# Side-chain substitutions in a minibinder against a Campylobacter autotransporter

The target was an autotransporter outer membrane beta-barrel domain-containing protein from Campylobacter.

Target sequence: MARVYGSYVYDFQAKKALGDEDDTTIKWNTHKFIIGADYTPTIAQDFKLILGGYTGYSRLNLKVSDKEDGTEKGNANGWILGAKIGGEYALDAHNAVEFGIKADRTDYGKIDKFELKDIKETNVGLYLGYTYKF

Starting binder sequence: DDDDFDDEKQVLKFLPFAAAATKAAIYNPYIDSVTLNIIPHPNKIVFKDKDGDDVTLFDPDGLGLGLDFHFALGVDPEEAERRLRRNLAEHQ

The two are predicted to dock like this:
Amino acid sequence: MARVYGSYVYDFQAKKALGDEDDTTIKWNTHKFIIGADYTPTIAQDFKLILGGYTGYSRLNLKVSDKEDGTEKGNANGWILGAKIGGEYALDAHNAVEFGIKADRTDYGKIDKFELKDIKETNVGLYLGYTYKF
Amino acid sequence: DDDDFDDEKQVLKFLPFAAAATKAAIYNPYIDSVTLNIIPHPNKIVFKDKDGDDVTLFDPDGLGLGLDFHFALGVDPEEAERRLRRNLAEHQ
Repeated sequence: MARVYGSYVYDFQAKKALGDEDDTTIKWNTHKFIIGADYTPTIAQDFKLILGGYTGYSRLNLKVSDKEDGTEKGNANGWILGAKIGGEYALDAHNAVEFGIKADRTDYGKIDKFELKDIKETNVGLYLGYTYKF
Repeated sequence: DDDDFDDEKQVLKFLPFAAAATKAAIYNPYIDSVTLNIIPHPNKIVFKDKDGDDVTLFDPDGLGLGLDFHFALGVDPEEAERRLRRNLAEHQ
């Protein structure tokens, strides 16, 4: 009725243009290393509830491109705190589908190169996965 | 380098790691499962610039996607006992 896990997460690149005429483009991605614990009671035939929390470490990569000043890169590291709620449906003894909602926050601090402070990340969203049970 | 911002190259680094971890899990009775998740959610980054003003980074036109590979240790006593029984039956 419980599990502890380790996880590696890669968040795909995202981007945003800033400035009065979109003179600056910022791109970012993250690599995350997570440890979590879940309460997984069986609440119906072949179905387990998933209720859990996790913490971890994230490396944020940031790329700032300006029309006149060119491109410059930086990074920050931060700690993660998050929670999830979902379900697992067993297809058979070895195969299951997992789904739910995750929410987390990561505090990165600062990137002196860009004079950025109090950098925080918030994620809220769905997840869908496949689990193989040995 | 631009490899840091090339999702395809980052995924190509990710896959060998996931495969190696899965192989290790086959030979480690304490690991009872592996999971690969797709996480389609937007991320949001907020920071203060040099003037102290809040800046928000959010990409509304792209779905935030991520790949999450995790492997779980058997702390469910019922599942741990079943796995132990299977291992004993298969390996004497």

All structures and outcomes reported here were computed with a structural model and remain unverified by experiment.

Step 1. The starting binder received p.Phe5Leu/p.Val75Pro. Both positions lay in loops: Phe5 rested against target Lys27, Trp28, Asn61, Leu62, Lys63 and Lys73, while Val75 grazed target Ala2. The pair was predicted to be harmless, and the starting design remained the current lead. Leu5 still packed on target Asn61, Lys63 and Lys73 and formed a backbone hydrogen bond to Lys27, whereas Pro75 made no lasting contact. A smaller hydrophobic side chain apparently sufficed at position 5.

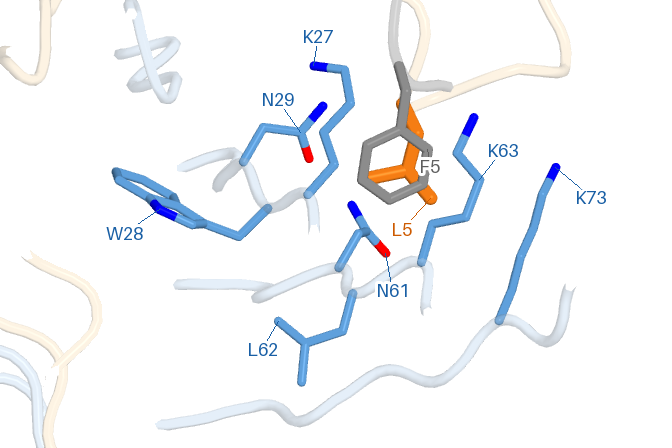
The p.Phe5Leu site near target Lys27, Asn61, Lys63 and Lys73, with the old side chain gray, the new one orange and target residues blue. Here and below, any dashes link polar atoms that lie close in one sampled model; some don't hold up in repeat predictions, and the text doesn't count them.

Step 2. In p.Phe14Leu/p.Asn43Leu, the residues replaced were helical Phe14, which touched target Tyr8, and first-strand Asn43, which touched target Glu121. The variant came out level in the prediction and was set aside. Leu14 preserved its contact, and Leu43 additionally reached target Trp28. Binder Ile45 and Leu57 lost that same tryptophan, so hydrophobic packing may simply have been redistributed.

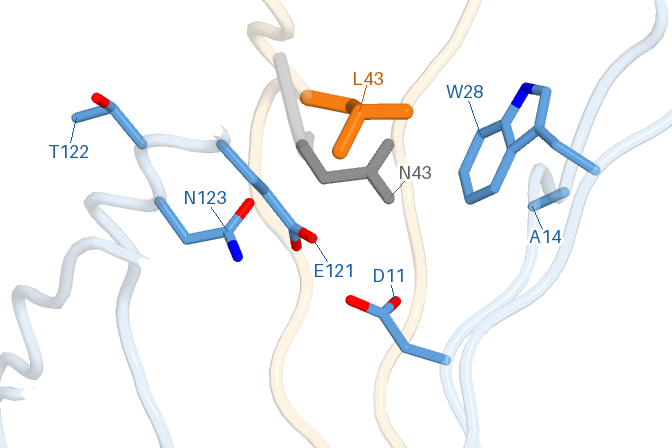
The p.Asn43Leu site with target Trp28 and Glu121.

Step 3. The substitutions p.Asn37Asp/p.His41Phe altered the first strand, where Asn37 lay against target Gly129 and His41 against target Asn123 and Gly125. No change was predicted, and neither was kept. Phe41 extended its packing to target Val124, but Asp37 placed a negative charge near target Glu98. These effects might have cancelled, or both might have been small.

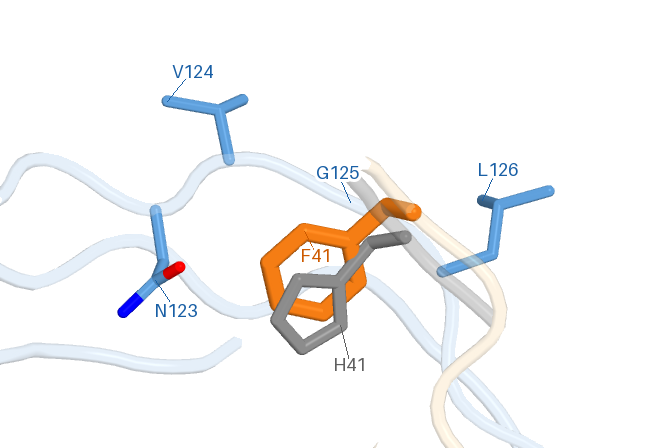
The p.His41Phe site with target Asn123, Val124 and Gly125.

Step 4. Next came p.Lys50Tyr/p.Asp59Leu. Loop residue Lys50 packed and paired backbones with target Glu115, and second-strand Asp59 only skirted target Ala14, Lys15 and Trp28. The prediction put the variant on a par with the current lead, which stayed. Tyr50 retained the packing without the backbone bond, and Leu59 merely brushed target Lys16. Neither seemed to find a pocket that rewarded its hydrophobicity.

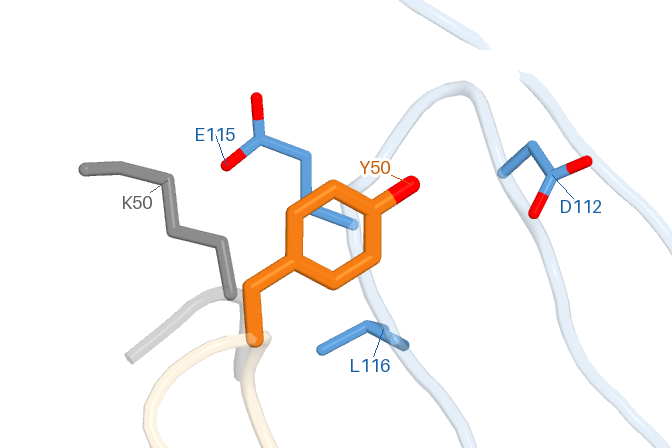
The p.Lys50Tyr site beside target Glu115 and Leu116.

Step 5. The single substitution p.His41Tyr revisited the histidine lying over target Asn123 and Gly125. It was predicted to be neutral and was not adopted. Like phenylalanine, tyrosine added contact with target Val124, suggesting that this surface accommodated several aromatic rings without much preference.

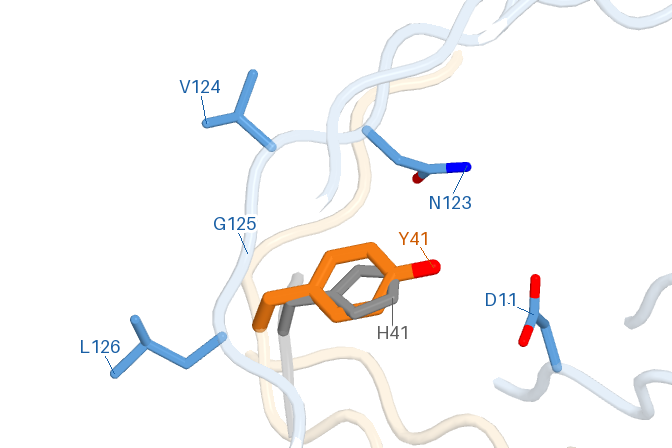
The p.His41Tyr site with target Asn123, Val124 and Gly125.

Step 6. In p.Pro42Val/p.His70Phe, first-strand Pro42 had only glancing contact with target residues 122 to 124, while third-strand His70 lay on target Tyr5 and Ser7. The pair came out ahead in the prediction and became the current lead. Val42 formed backbone hydrogen bonding with target Val124, and Phe70 extended its packing to target Arg3. Proline lacks an amide hydrogen, so valine plausibly repaired a gap in strand pairing, although the phenyl ring could also have contributed.

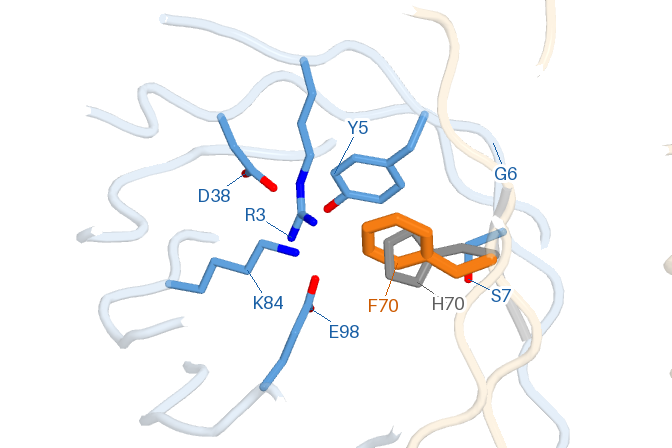
The p.His70Phe site with target Arg3, Tyr5 and Ser7.

Step 7. The new lead was given p.Thr35Ser/p.Phe71Asn. First-strand Thr35 packed on and hydrogen-bonded to target Thr131, and third-strand Phe71 packed and paired backbones with target Gly6. These substitutions were predicted to be harmless but were not retained. Ser35 preserved the hydroxyl and its contacts, while Asn71 lost the packing yet kept the pairing. The backbone thus appeared to matter more than the ring at position 71.

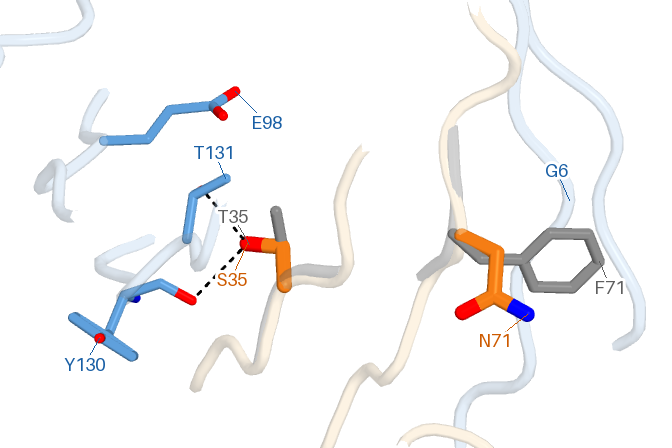
The p.Thr35Ser/p.Phe71Asn sites with target Thr131 and Gly6.

Step 8. The pair p.Thr35Asn/p.Leu65His replaced the same threonine beside target Thr131, together with third-strand Leu65, which packed and paired backbones with target Phe12. The result was a predicted tie, leaving the lead unchanged. Asn35 hydrogen-bonded to target Thr131 and the Tyr130 backbone, although binder Asn37 lost contacts nearby. His65 kept its hold on target Phe12 and added Ala14. Both positions seemed tolerant of these polar replacements.

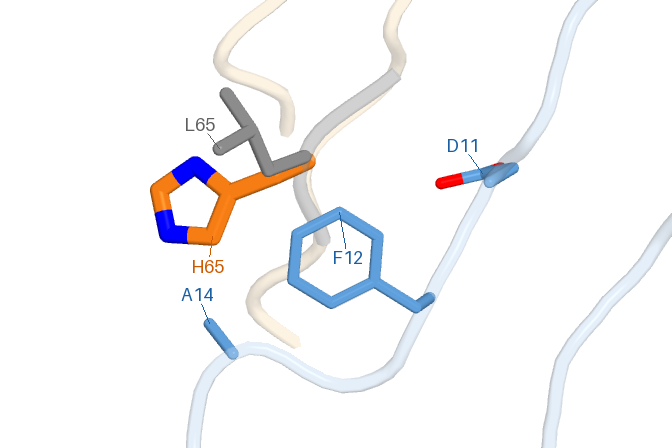
The p.Leu65His site with target Phe12 and Ala14.

Step 9. Before p.Asn37Asp/p.Leu63Ile, Asn37 packed on target Leu128 and Gly129 and bonded to the latter's backbone, while third-strand Leu63 paired with target Ala14. The combination was predicted to be helpful and was carried forward as the current lead. Asp37 withdrew to marginal contact, and binder Ile39 gained packing on target Tyr127. Ile63 now packed and paired with target Phe12, indicating that the third strand had shifted register by two residues. Beta-branched isoleucine favors strands and may have stabilized this alignment, but step 3 had a different background and partner substitution, so neither change was isolated.

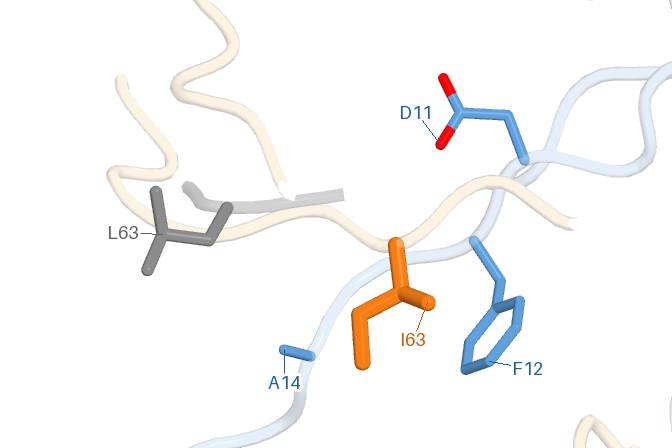
The p.Leu63Ile site near target Phe12 and Ala14, with the old binder superimposed on the new pose.

Step 10. The substitutions p.Ile31Leu/p.Leu65Phe affected a loop residue that grazed target Phe134 and the leucine that now paired with target Tyr10 while packing on Phe12. This variant came out behind in the prediction and was discarded. Leu31 gained packing on target Phe134, but Phe65 paired with target Phe12, as in the earlier register, and binder Phe17 lost target Tyr8. The bulkier ring may have disturbed the strand's fit, though a cost from Leu31 could not be excluded.

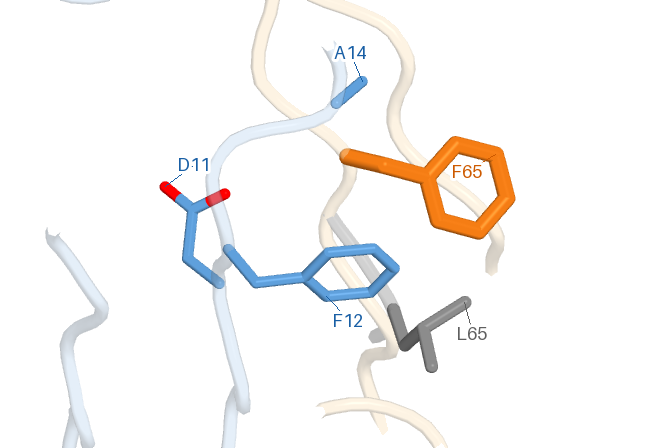
The p.Leu65Phe site near target Asp11 and Phe12, with the old binder overlaid on the new pose.

Step 11. At the start of the first strand, p.Asp32Ser replaced a residue whose backbone paired with target Phe134. The predicted effect was negligible, and the lead stood. Ser32 made the same pairing, which presumably did not depend on the carboxylate.

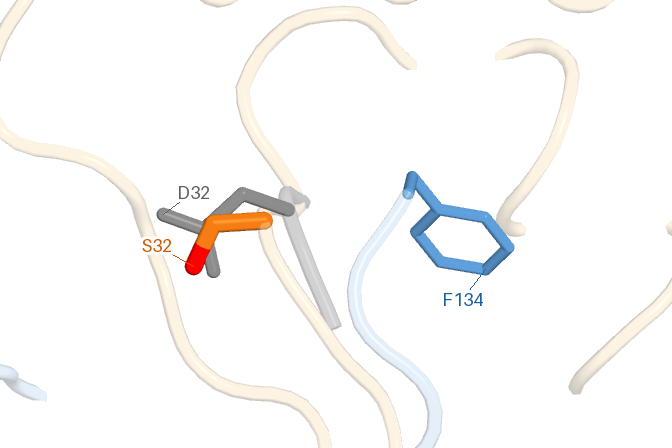
The p.Asp32Ser site with target Phe134.

Step 12. The substitution p.Phe69Tyr added a hydroxyl to a third-strand residue paired with target Gly6. It finished even with the current lead in the prediction and was dropped. Tyr69 paired with target Tyr8 instead, again as in the earlier register. Since this carried no evident penalty, register alone seemed insufficient to explain steps 9 and 10.

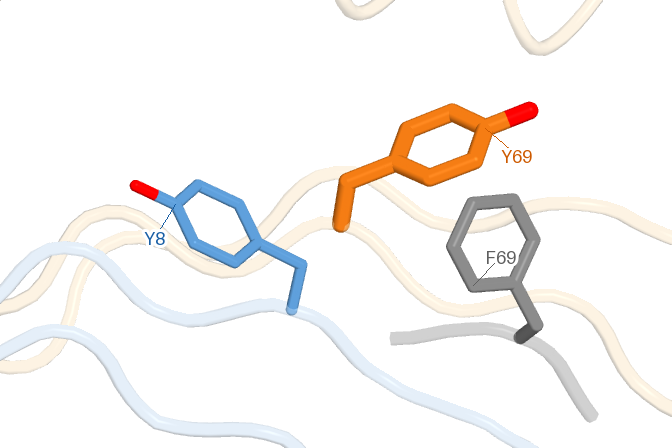
The p.Phe69Tyr site with target Tyr8, the old binder being superimposed on the new pose.

Step 13. In p.Ile26Lys/p.Ile38Val, helical Ile26 had rested on target Phe134, and first-strand Ile38 had paired with target Leu128. Together they were predicted to be harmless, and the lead was unchanged. Both contacts survived, probably because lysine's aliphatic stem could still lie against a ring and valine retained isoleucine's preference for strands.

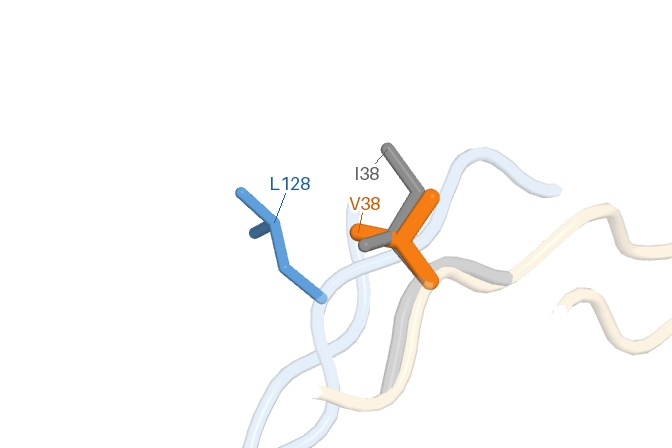
The p.Ile38Val site with target Leu128.

Step 14. The pair p.Asp32Ile/p.Thr35Arg returned to the aspartate paired with target Phe134 and the threonine contacting target Gly129, Tyr130 and Thr131. The prediction showed no real difference, so neither was adopted. Ile32 maintained the pairing. Arg35 formed a salt bridge with target Glu98 but lost the hydrogen bond to Thr131 and approached the positive charges of Arg3 and Lys84, which may have offset the attraction.

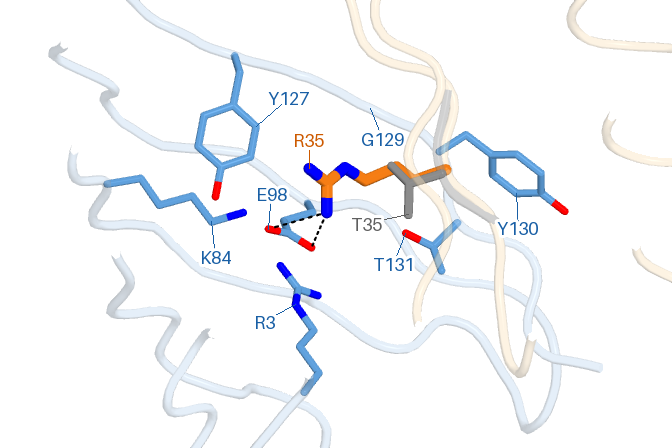
The p.Thr35Arg site with target Arg3, Lys84, Glu98 and Thr131.

Step 15. With p.Ile45Phe, an aromatic ring replaced a first-strand residue that touched target Glu121. The variant came out level in the prediction and was not pursued. Phe45 also reached target Trp28 and Leu60. Isoleucine had reached both in the starting design, so the ring perhaps offered little that was new.

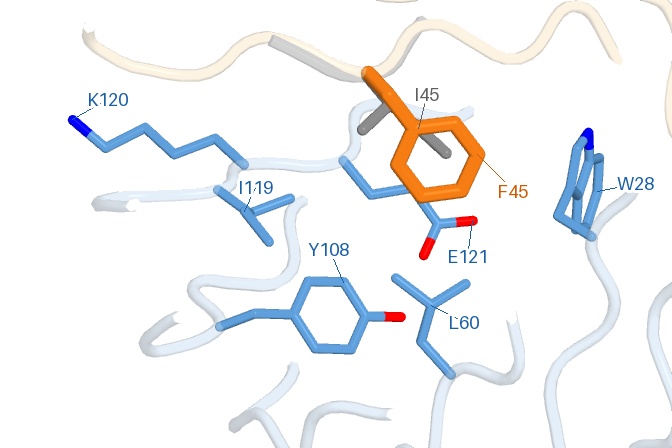
The p.Ile45Phe site with target Trp28, Leu60 and Glu121.

Step 16. The substitutions p.Leu36Met/p.Pro40Met lay in the first strand, where Leu36 paired with target Tyr130 and Pro40 both paired with and packed on target Leu126. They were predicted to be harmful and were rejected. The backbone pairing persisted, but Met40 no longer packed on target Leu126, and binder Ile39 lost target Tyr127. Flexible methionines may have loosened this stretch, though the two could not be judged separately. Unlike in step 6, the proline removed had already been pairing with the target.

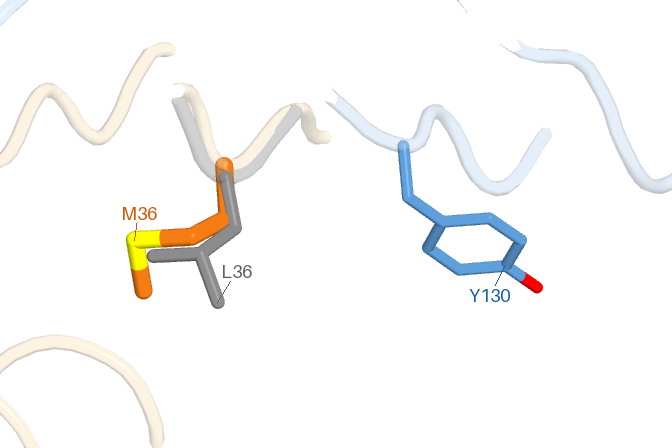
The p.Leu36Met site with target Tyr130.

Step 17. The substitution p.Pro60Gln changed a loop residue that had no persistent contact with the target. It was predicted to be inconsequential, and the lead was retained. Gln60 touched target Leu18, a peripheral contact that apparently added little.

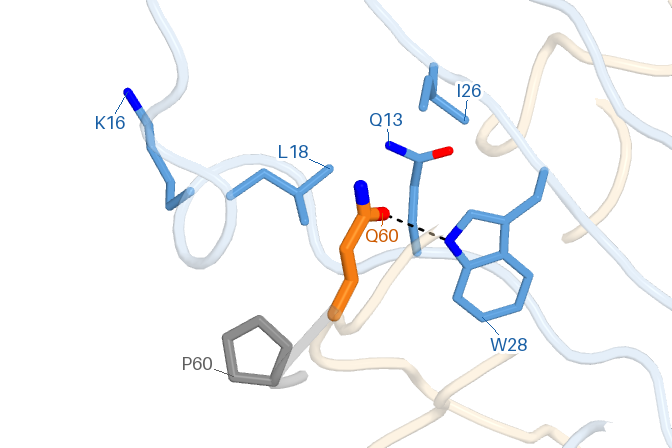
The p.Pro60Gln site with target Lys16, Leu18 and Trp28.

Step 18. In the first helix, p.Val11Ile enlarged a side chain resting on target Phe12. It came out ahead in the prediction and became the current lead. Ile11 touched the same ring. Elsewhere, binder Lys48 gained packing on target Lys117, while binder Asp1 and Phe17 lost contacts. The extra carbon may have improved the hydrophobic fit, but the contacts did not clearly explain the gain.

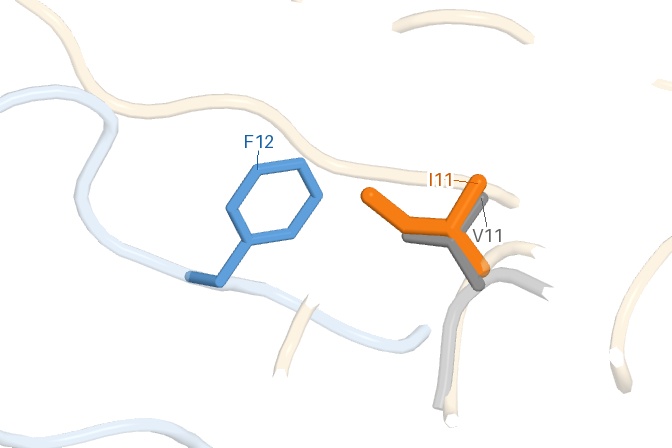
The p.Val11Ile site with target Phe12.

The best design overall carried p.Val11Ile/p.Asn37Asp/p.Pro42Val/p.Leu63Ile/p.His70Phe. It came out far ahead of the starting binder in the prediction, and its interface was modelled with confidence.

Final binder sequence: DDDDFDDEKQILKFLPFAAAATKAAIYNPYIDSVTLDIIPHVNKIVFKDKDGDDVTLFDPDGIGLGLDFFFALGVDPEEAERRLRRNLAEHQ

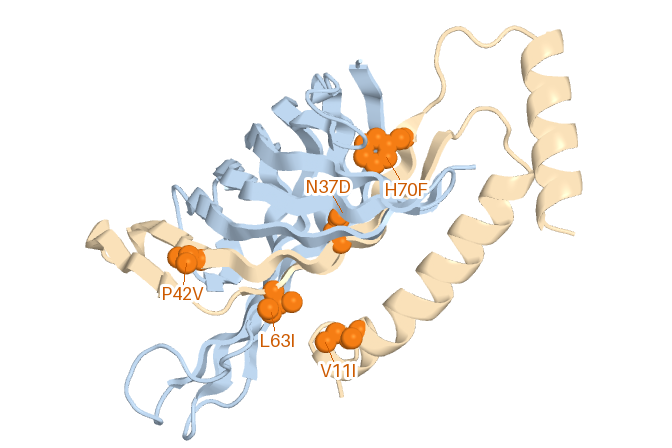
The whole final complex, with the target pale blue, the binder pale orange and side chains differing from the start shown as orange spheres.

The predictions favored a binder that paired with both exposed edges of the target's sheet. Binder residues 32 to 48 ran along target Phe134 to Lys117, and binder residues 63 to 71 along target Phe12 to Val4. Within these strands, the favored combinations were valine at 42, able to donate a backbone hydrogen bond, with phenylalanine at 70 against target Arg3 and Tyr5, and isoleucine at 63 with aspartate at 37. Target Phe12 was best served by aliphatic side chains, namely binder Ile11, Ile63 and Leu65. Further hydrophobic cover came from binder Phe14 on target Tyr8, Ile45 and Leu57 on target Trp28, and Ala25, Ile26 and Val34 on target Phe134.

Binder positions 32, 35 and 41 accepted several side chains, and neither larger rings at 41 and 45 nor a salt bridge to target Glu98 brought a predicted gain. The predictions argued against methionines at 36 and 40 together, and against phenylalanine at 65 combined with leucine at 31. Proline was best judged by position: the favored design avoided it at 42, where it left the strand unpaired, but kept it at 40, where it paired with and packed on target Leu126.